# Nanobody variants against cytochrome c from Pseudomonadota

Target sequence: MRATPTKPILALTLASLLGACAHPGRHEQEAAGFVPGLGEIMAQTATRHAKLWFAGQAQNWALAAYEVDELHEGIEDAGKYHPTHKDIRQPIPDLLAQYLDQPLAALDQAVKTKNQQAFIANYDKLTAACNACHQATEFGFNVVVRPSFNPFANQAF

Starting nanobody, numbered sequentially: EVQLVESGGGQVETGGSLRLSCQASGSLSDFRYVAWFRQRPGKEREFVATIYIKSNSTTYGSSVKGRFTISRDNAKSTVYLQMNSLKPEDTAVYYCYAYRRGEGSWGQGTQVTVSS

A model of the two together, with the target as the first chain:
């Protein structure tokens, strides 16, 4: 004797909607969701490159170490999320390592030893390596330079 | 300070294989990455391969890709470079480099000599 089960169906659908809003669908969508483009990662890397210069010039070696670490993270993320890009034939992570790993290691040492002269020399080598990679991949119109002025009105160095 | 000890270098014929080891004095989990560099006679130190510790991602220099493989054993705090199809131009001192925030450390190097 089951006459009409209409009310339980309505409650079940409401619980399903609440579950869908709070649980696995969000988790899976977030995992597949936002990945910044290579250009966005490079824009962030450009900011870190500029802040690193002013940190080293101010001999704020703690901030310099932080900014170098942020450069390493950005390079790792660029290769991880963008293993290929446009018509570039070589894998991006291999290119980044080939051009940047040596100058970054030298810069790490200059910051560790708090050596401003080595810092300046290896900063310029890193900058040249950034441009060499851009030239080799036909993106030579993207020229990175040593900052000529401090644009960070809200950062103490 | 982190100590890095390279081993496994030696002399081998063209087409042969060697496996280099880099043992760290602490846990590998402390590093962002470990890399191999080499210095060929009369040349500057150059990049060979990198392994990122958390992601296990690897990268290779163009002259070694497909022939060399970087790997690690966390229990032994050791990173390896398997070198196959060796050529005379692979003759170099091979250096291990380990990086963590604000600190990069070099090993003393191990000689690899590839004869004709």
């Amino acid at each position: 004797m089951r006459a009409t089960p209409t009310k339980p169906i309505l409650a079940l659908t409401l619980a399903s909607l609440l579950g869908a809003c709070a649980h696995p669908g969000r988790h899976e969508q977030e995992a597949a969701g936002f990945v910044p483009g290579l250009g966005e990662i490079m824009a962030q890397t450009a900011t870190r490159h500029a802040k690193l210069w002013f940190a080293g010039q101010a001999q704020n070696w703690a901030l310099a170490a932080y900014e170098v670490d942020e450069l390493h993270e950005g390079i790792e993320d660029a290769g991880k999320y963008h293993p290929t890009h446009k018509d570039i034939r070589q894998p991006i992570p291999d290119l980044l390592a080939q051009y940047l790993d040596q100058p970054l290691a030298a810069l790490d040492q200059a910051v560790k030893t708090k050596n401003q002269q080595a810092f300046i020399a290896n900063y310029d080598k890193l900058t040249a390596a950034c441009n060499a990679c851009h030239q080799a991949t036909e993106f030579g119109f993207n020229v990175v330079v040593r900052p000529s002025f401090n644009p960070f009105a809200n950062q103490a160095f | 300070e982190v100590q890095l000890v390279e081993s496994g270098g030696g002399q081998v014929e063209t087409g042969g294989s060697l496996r280099l080891s880099c043992q760290a004095s602490g846990s590998l989990s402390d590093f962002r990455y470990v890399a191999w560099f080499r210095q060929r006679p009369g040349k500057e130190r150059e990049f060979v391969a990198t392994i990122y510790i958390k992601s296990n991602s690897t990268t290779y220099g163009s002259s070694v890709k497909g022939r060399f493989t970087i790997s690690r054993d966390n229990a032994k705090s050791t990173v390896y470079l398997q070198m196959n199809s060796l050529k005379p131009e692979d003759t170099a001192v091979y250096y291990c480099y380990a990086y963590r925030r604000g600190e990069g450390s070099w090993g003393q190097g191990t000689q690899v000599t590839v004869s004709s």

All structures and binding effects described here were predicted by computation, not measured.

## CDR3 and neighboring binder residues

In the starting binder, G102 grazed target A65, and E103 packed against target K112. With G102Y+E103D, the target was predicted to be held more tightly, and this variant became the working design. Y102 lay against target A65, Y66 and D69, while D103 formed a salt bridge with K112. Either the added surface or the charge pairing may have helped.

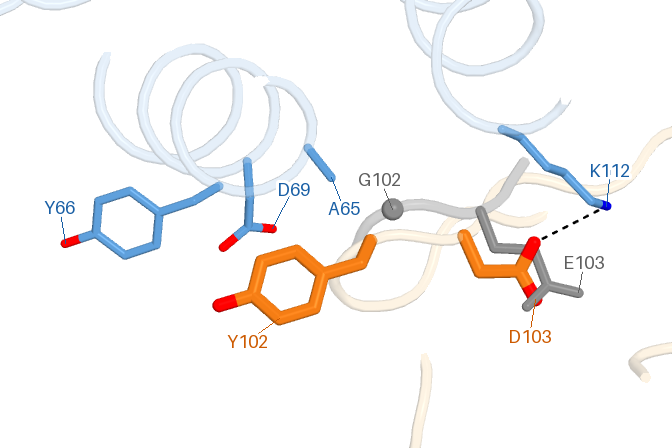
G102Y+E103D beside target A65, Y66, D69 and K112, with old side chains gray, new ones orange and target residues blue. Only one of the repeated predictions is pictured each time, with dashes for its possible hydrogen bonds; only those that persist from model to model count as bonds in the text.

F31L+Y99R+R101P+G104S changed one binder residue without steady contact, F31, and three that reached the target: Y99 (D69, H72, D108), R101 (a salt bridge to D69) and G104 (a backbone hydrogen bond to K112). Predicted binding fell, and the variant was dropped. R99 paired with D69 and S104 added packing on D108, but P101 only brushed D69. Losing the R101 salt bridge was one plausible cost.

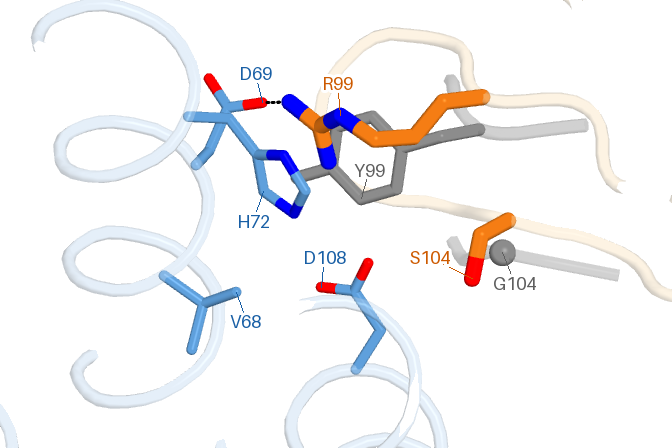
Y99R and G104S near target D69, H72 and D108.

Y102E+S105A replaced the binder ring lying on target A65, Y66 and D69, and a serine that skimmed target K112. The pair was expected to lower affinity and was not kept. E102 retained A65 and Y66 but lost D69, and A105 made no steady contact. A carboxylate may have been unwelcome beside the acidic D69.

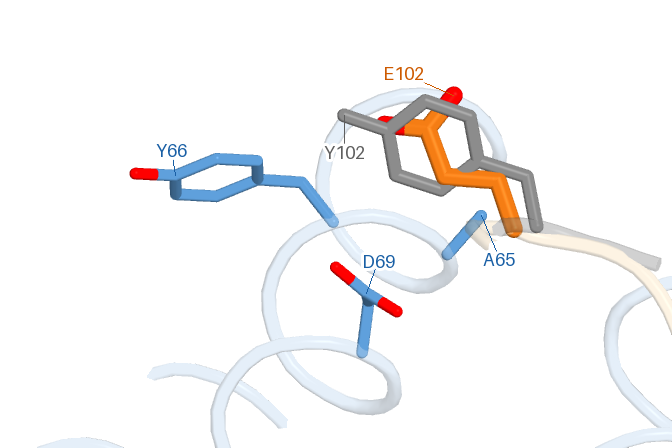
Y102E near target A65, Y66 and D69.

R32K+Y99L altered binder R32 in CDR1, which formed salt bridges with target D69 and E76, and binder Y99, which hydrogen-bonded to D69 and packed on H72 and D108. The target was predicted to be held far more weakly. No reliable pose emerged, leaving the cause uncertain, although leucine could not have supplied the hydrogen bond.

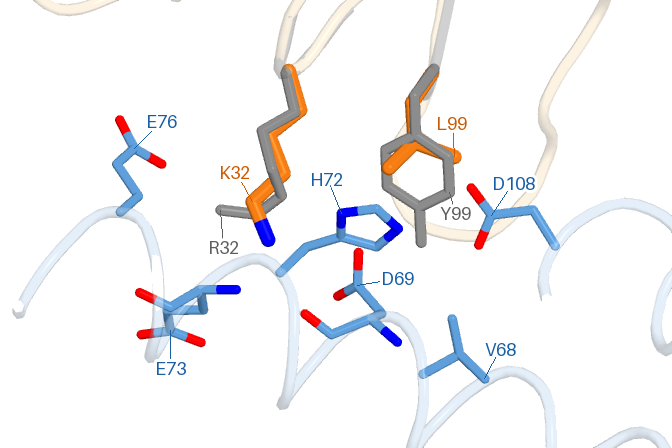
R32K+Y99L laid onto the earlier pose, near target D69, H72, E76 and D108.

T59Y+Y97F+Y102F+G104F spanned the interface: binder T59 touched target P93 and A97, Y97 touched A105 and hydrogen-bonded to D108, Y102 covered A65, Y66 and D69, and G104 bonded to K112 through its backbone. Computed binding dropped sharply, and the binder could not be placed with confidence. Two added rings and two lost hydroxyls offered several possible causes.

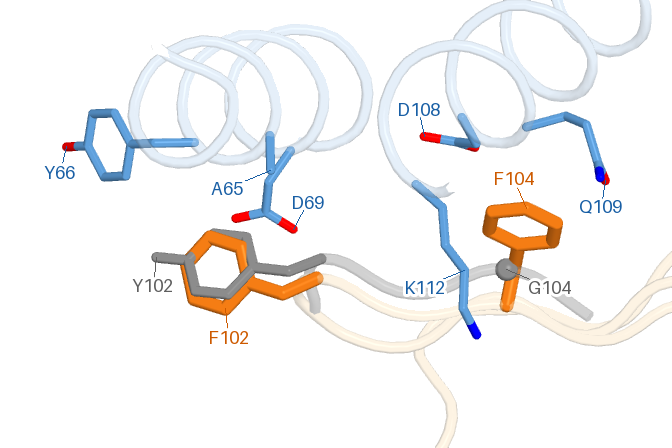
Y102F and G104F near target A65, Y66, D69, D108, Q109 and K112.

Y102F alone removed the hydroxyl from the binder ring resting on target A65, Y66 and D69. It was expected to reduce affinity, and the working design stood. Phenylalanine touched the same three residues, so the contacts did not explain the loss.

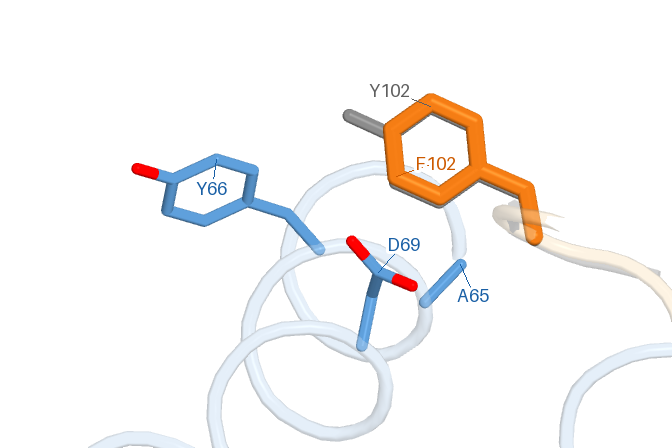
Y102F against target A65, Y66 and D69.

R32K+Y33R+Y99N+D103I changed the binder's links to target D69 and E76 (R32), H72 (Y33), D69, H72 and D108 (Y99), and K112 (D103). The modelled hold on the target became much weaker. Without a trustworthy pose, no single mutation could be blamed, and the variant was discarded.

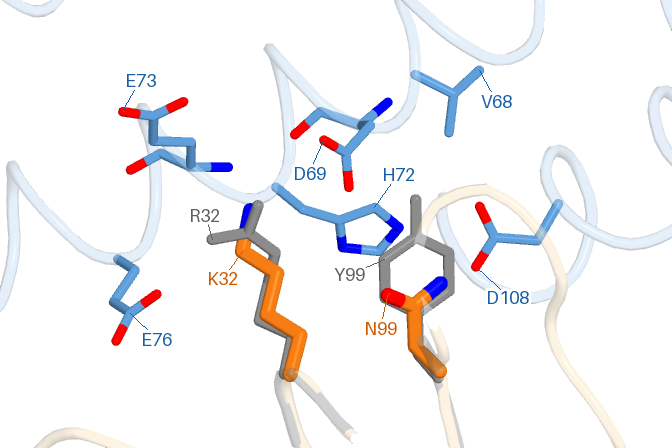
R32K and Y99N laid onto the earlier pose, near target D69, H72, E76 and D108.

## CDR2 and the target surface around P93

S57L replaced a binder serine in CDR2 that had no steady target contact. Predicted binding rose greatly, and the mutation entered the working design. L57 packed on target G79 and P93, and nearby binder S55 gained a hydrogen bond to target E76. Glycine leaves room at a helix surface and proline offers a nonpolar ring, so leucine probably filled a hydrophobic site that serine had left vacant.

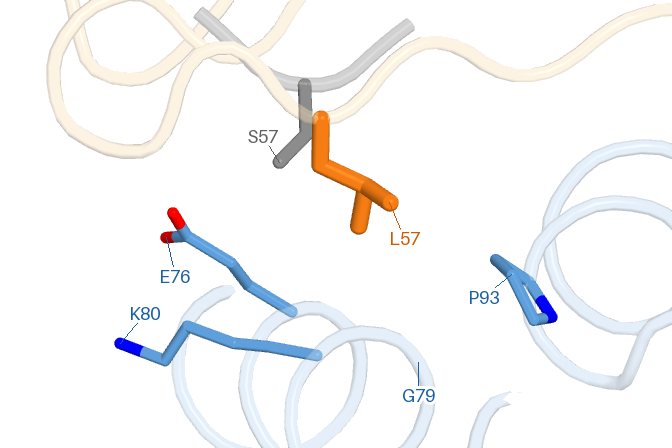
S57L among target E76, G79, K80 and P93.

## The target helices bearing H72 and K112

R32K+Y33A+Y99R+G104S changed three binder residues that packed on target H72. Of these, R32 also paired with D69 and E76, and Y99 contacted D69 and D108; the fourth residue, G104, made backbone hydrogen bonds to Q109 and K112. The combination was expected to raise affinity and became the working design. R99 packed on and hydrogen-bonded to H72, and S104 kept the K112 bond, while K32 barely reached D69 and A33 had no steady contact. This thinner set of contacts did not explain the gain. Three of these mutations had appeared in poorer variants, suggesting that their effects depended on the accompanying changes.

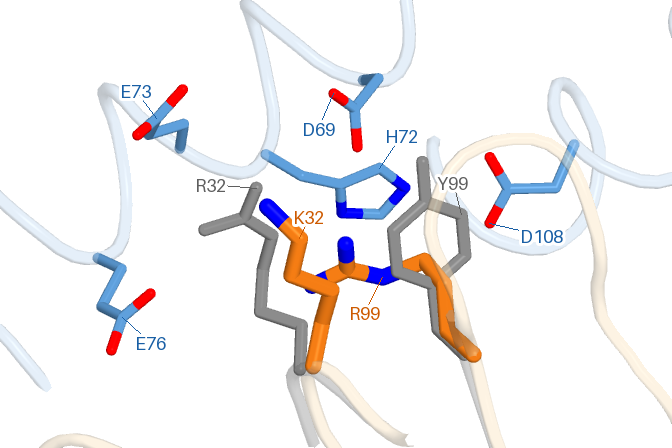
Y99R and R32K near target D69, H72, E73, E76 and D108.

Y102P removed the binder ring covering target A65, Y66 and D69. The target was predicted to be held about as tightly, and tyrosine was retained. P102 had no steady contact, but binder R99 gained a salt bridge to target D69, and binder F37 reached target A105. These adjustments may have compensated; the ring appeared dispensable in this background.

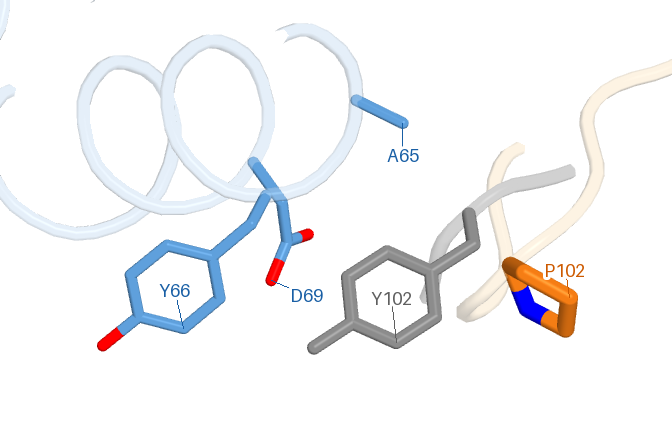
Y102P near target A65, Y66 and D69.

S104H enlarged a binder residue whose only contact was a backbone hydrogen bond to target K112. Computed binding stayed level, and the mutation was not adopted. H104 kept that bond, packed on target D108, Q109 and K112, and hydrogen-bonded to Q109. New contacts on this polar surface may only have repaid the cost of displacing water.

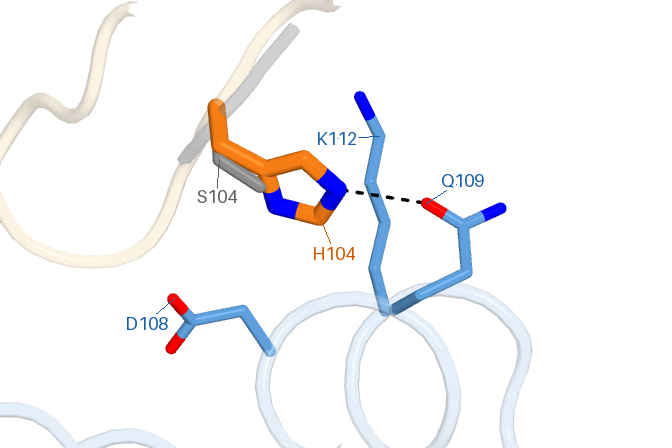
S104H beside target D108, Q109 and K112.

## Contacts with target P93, A97, D108 and K112

T59S+D103S changed binder T59, which packed on target P93 and A97, and binder D103, which paired with target K112. The pair was expected to leave affinity essentially intact and was not carried forward. S59 lost A97 but gained a hydrogen bond to the P93 backbone, while S103 had no steady contact. Either the salt bridge contributed little or the new bond offset its loss.

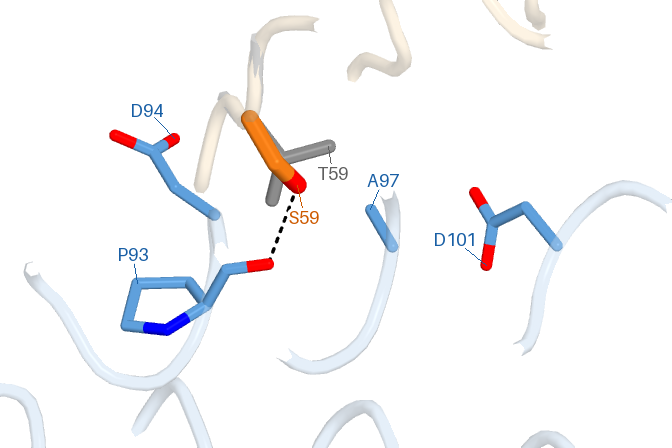
T59S near target P93, D94, A97 and D101.

S104N replaced the binder serine whose backbone bonded to target K112. The modelled hold on the target was about the same, so serine stayed. N104 preserved that bond, packed on target D108 and hydrogen-bonded to its backbone. As with histidine, the extra side-chain contacts seemed to add little.

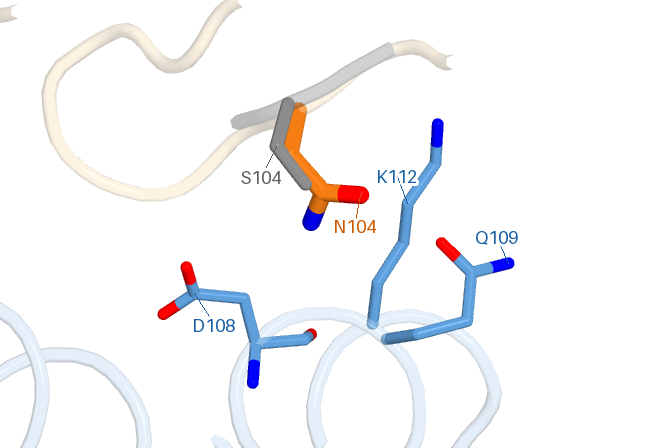
S104N beside target D108, Q109 and K112.

Y97R replaced the binder tyrosine that packed on target A105 and hydrogen-bonded to D108. Predicted binding fell steeply, and the mutation was rejected. The binder took a different pose, with R97 only grazing target P93 and D94. A flexible, charged chain was probably a poor substitute for a ring on the small nonpolar A105, despite the acid nearby.

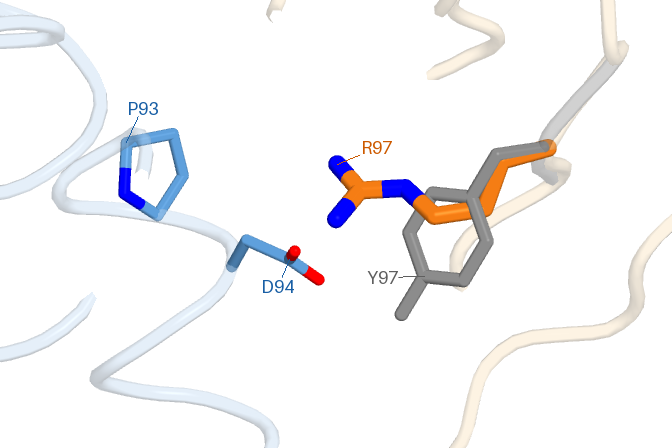
Y97R near target P93 and D94, with the old binder laid onto the new pose.

## The acidic target residues D69 and E76

Y52T+R101H changed binder Y52, which packed on target E76, and binder R101, which formed a salt bridge with target D69. The pair was expected to lower affinity greatly and was not kept. Neither new residue made steady contact, the pose shifted, and binder L57 lost target G79 and P93. Threonine is shorter than tyrosine and histidine is mostly uncharged, so either mutation could have removed a support for the pose.

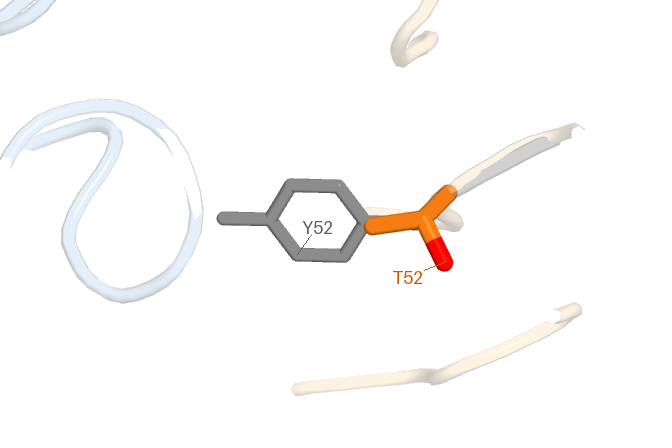
Y52T with the old binder laid onto the new pose, where no target residue is close enough to be drawn.

## The interface as a whole

The best design carried R32K+Y33A+S57L+Y99R+G102Y+E103D+G104S. It was predicted to bind far better than the starting nanobody, with a confidently modelled interface.

Final sequence: EVQLVESGGGQVETGGSLRLSCQASGSLSDFKAVAWFRQRPGKEREFVATIYIKSNLTTYGSSVKGRFTISRDNAKSTVYLQMNSLKPEDTAVYYCYARRRYDSSWGQGTQVTVSS

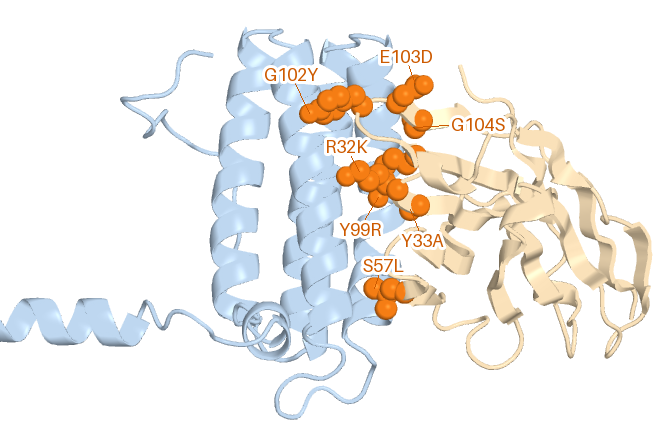
The final complex, with the target pale blue, the binder pale orange and side chains differing from the start as orange spheres.

The predictions favored a hydrophobic side chain at binder position 57, against target G79 and P93; leucine there was the only improvement traced to one mutation. They also favored tyrosine at binder 97, for target A105 and D108. Binder Y52 on target E76 and R101 on target D69 appeared worth keeping, although neither was changed alone. Arginine at binder 99 suited target H72 when accompanied by K32, A33 and S104.

Binder F37 and F47 packed around target D101, T50 hydrogen-bonded to it, and Y60 and K65 engaged target D94, but these positions were never varied. Binder 104 accepted serine, histidine or asparagine, each keeping the backbone bond to target K112, and positions 59 and 103 tolerated serine together. Binder 102 accepted tyrosine or proline in the final background.

The predictions argued against Y97R, against Y102F in the background tested and, less certainly because they came with other mutations, against glutamate at binder 102, leucine or asparagine at 99, and loss of the positive charge at 101.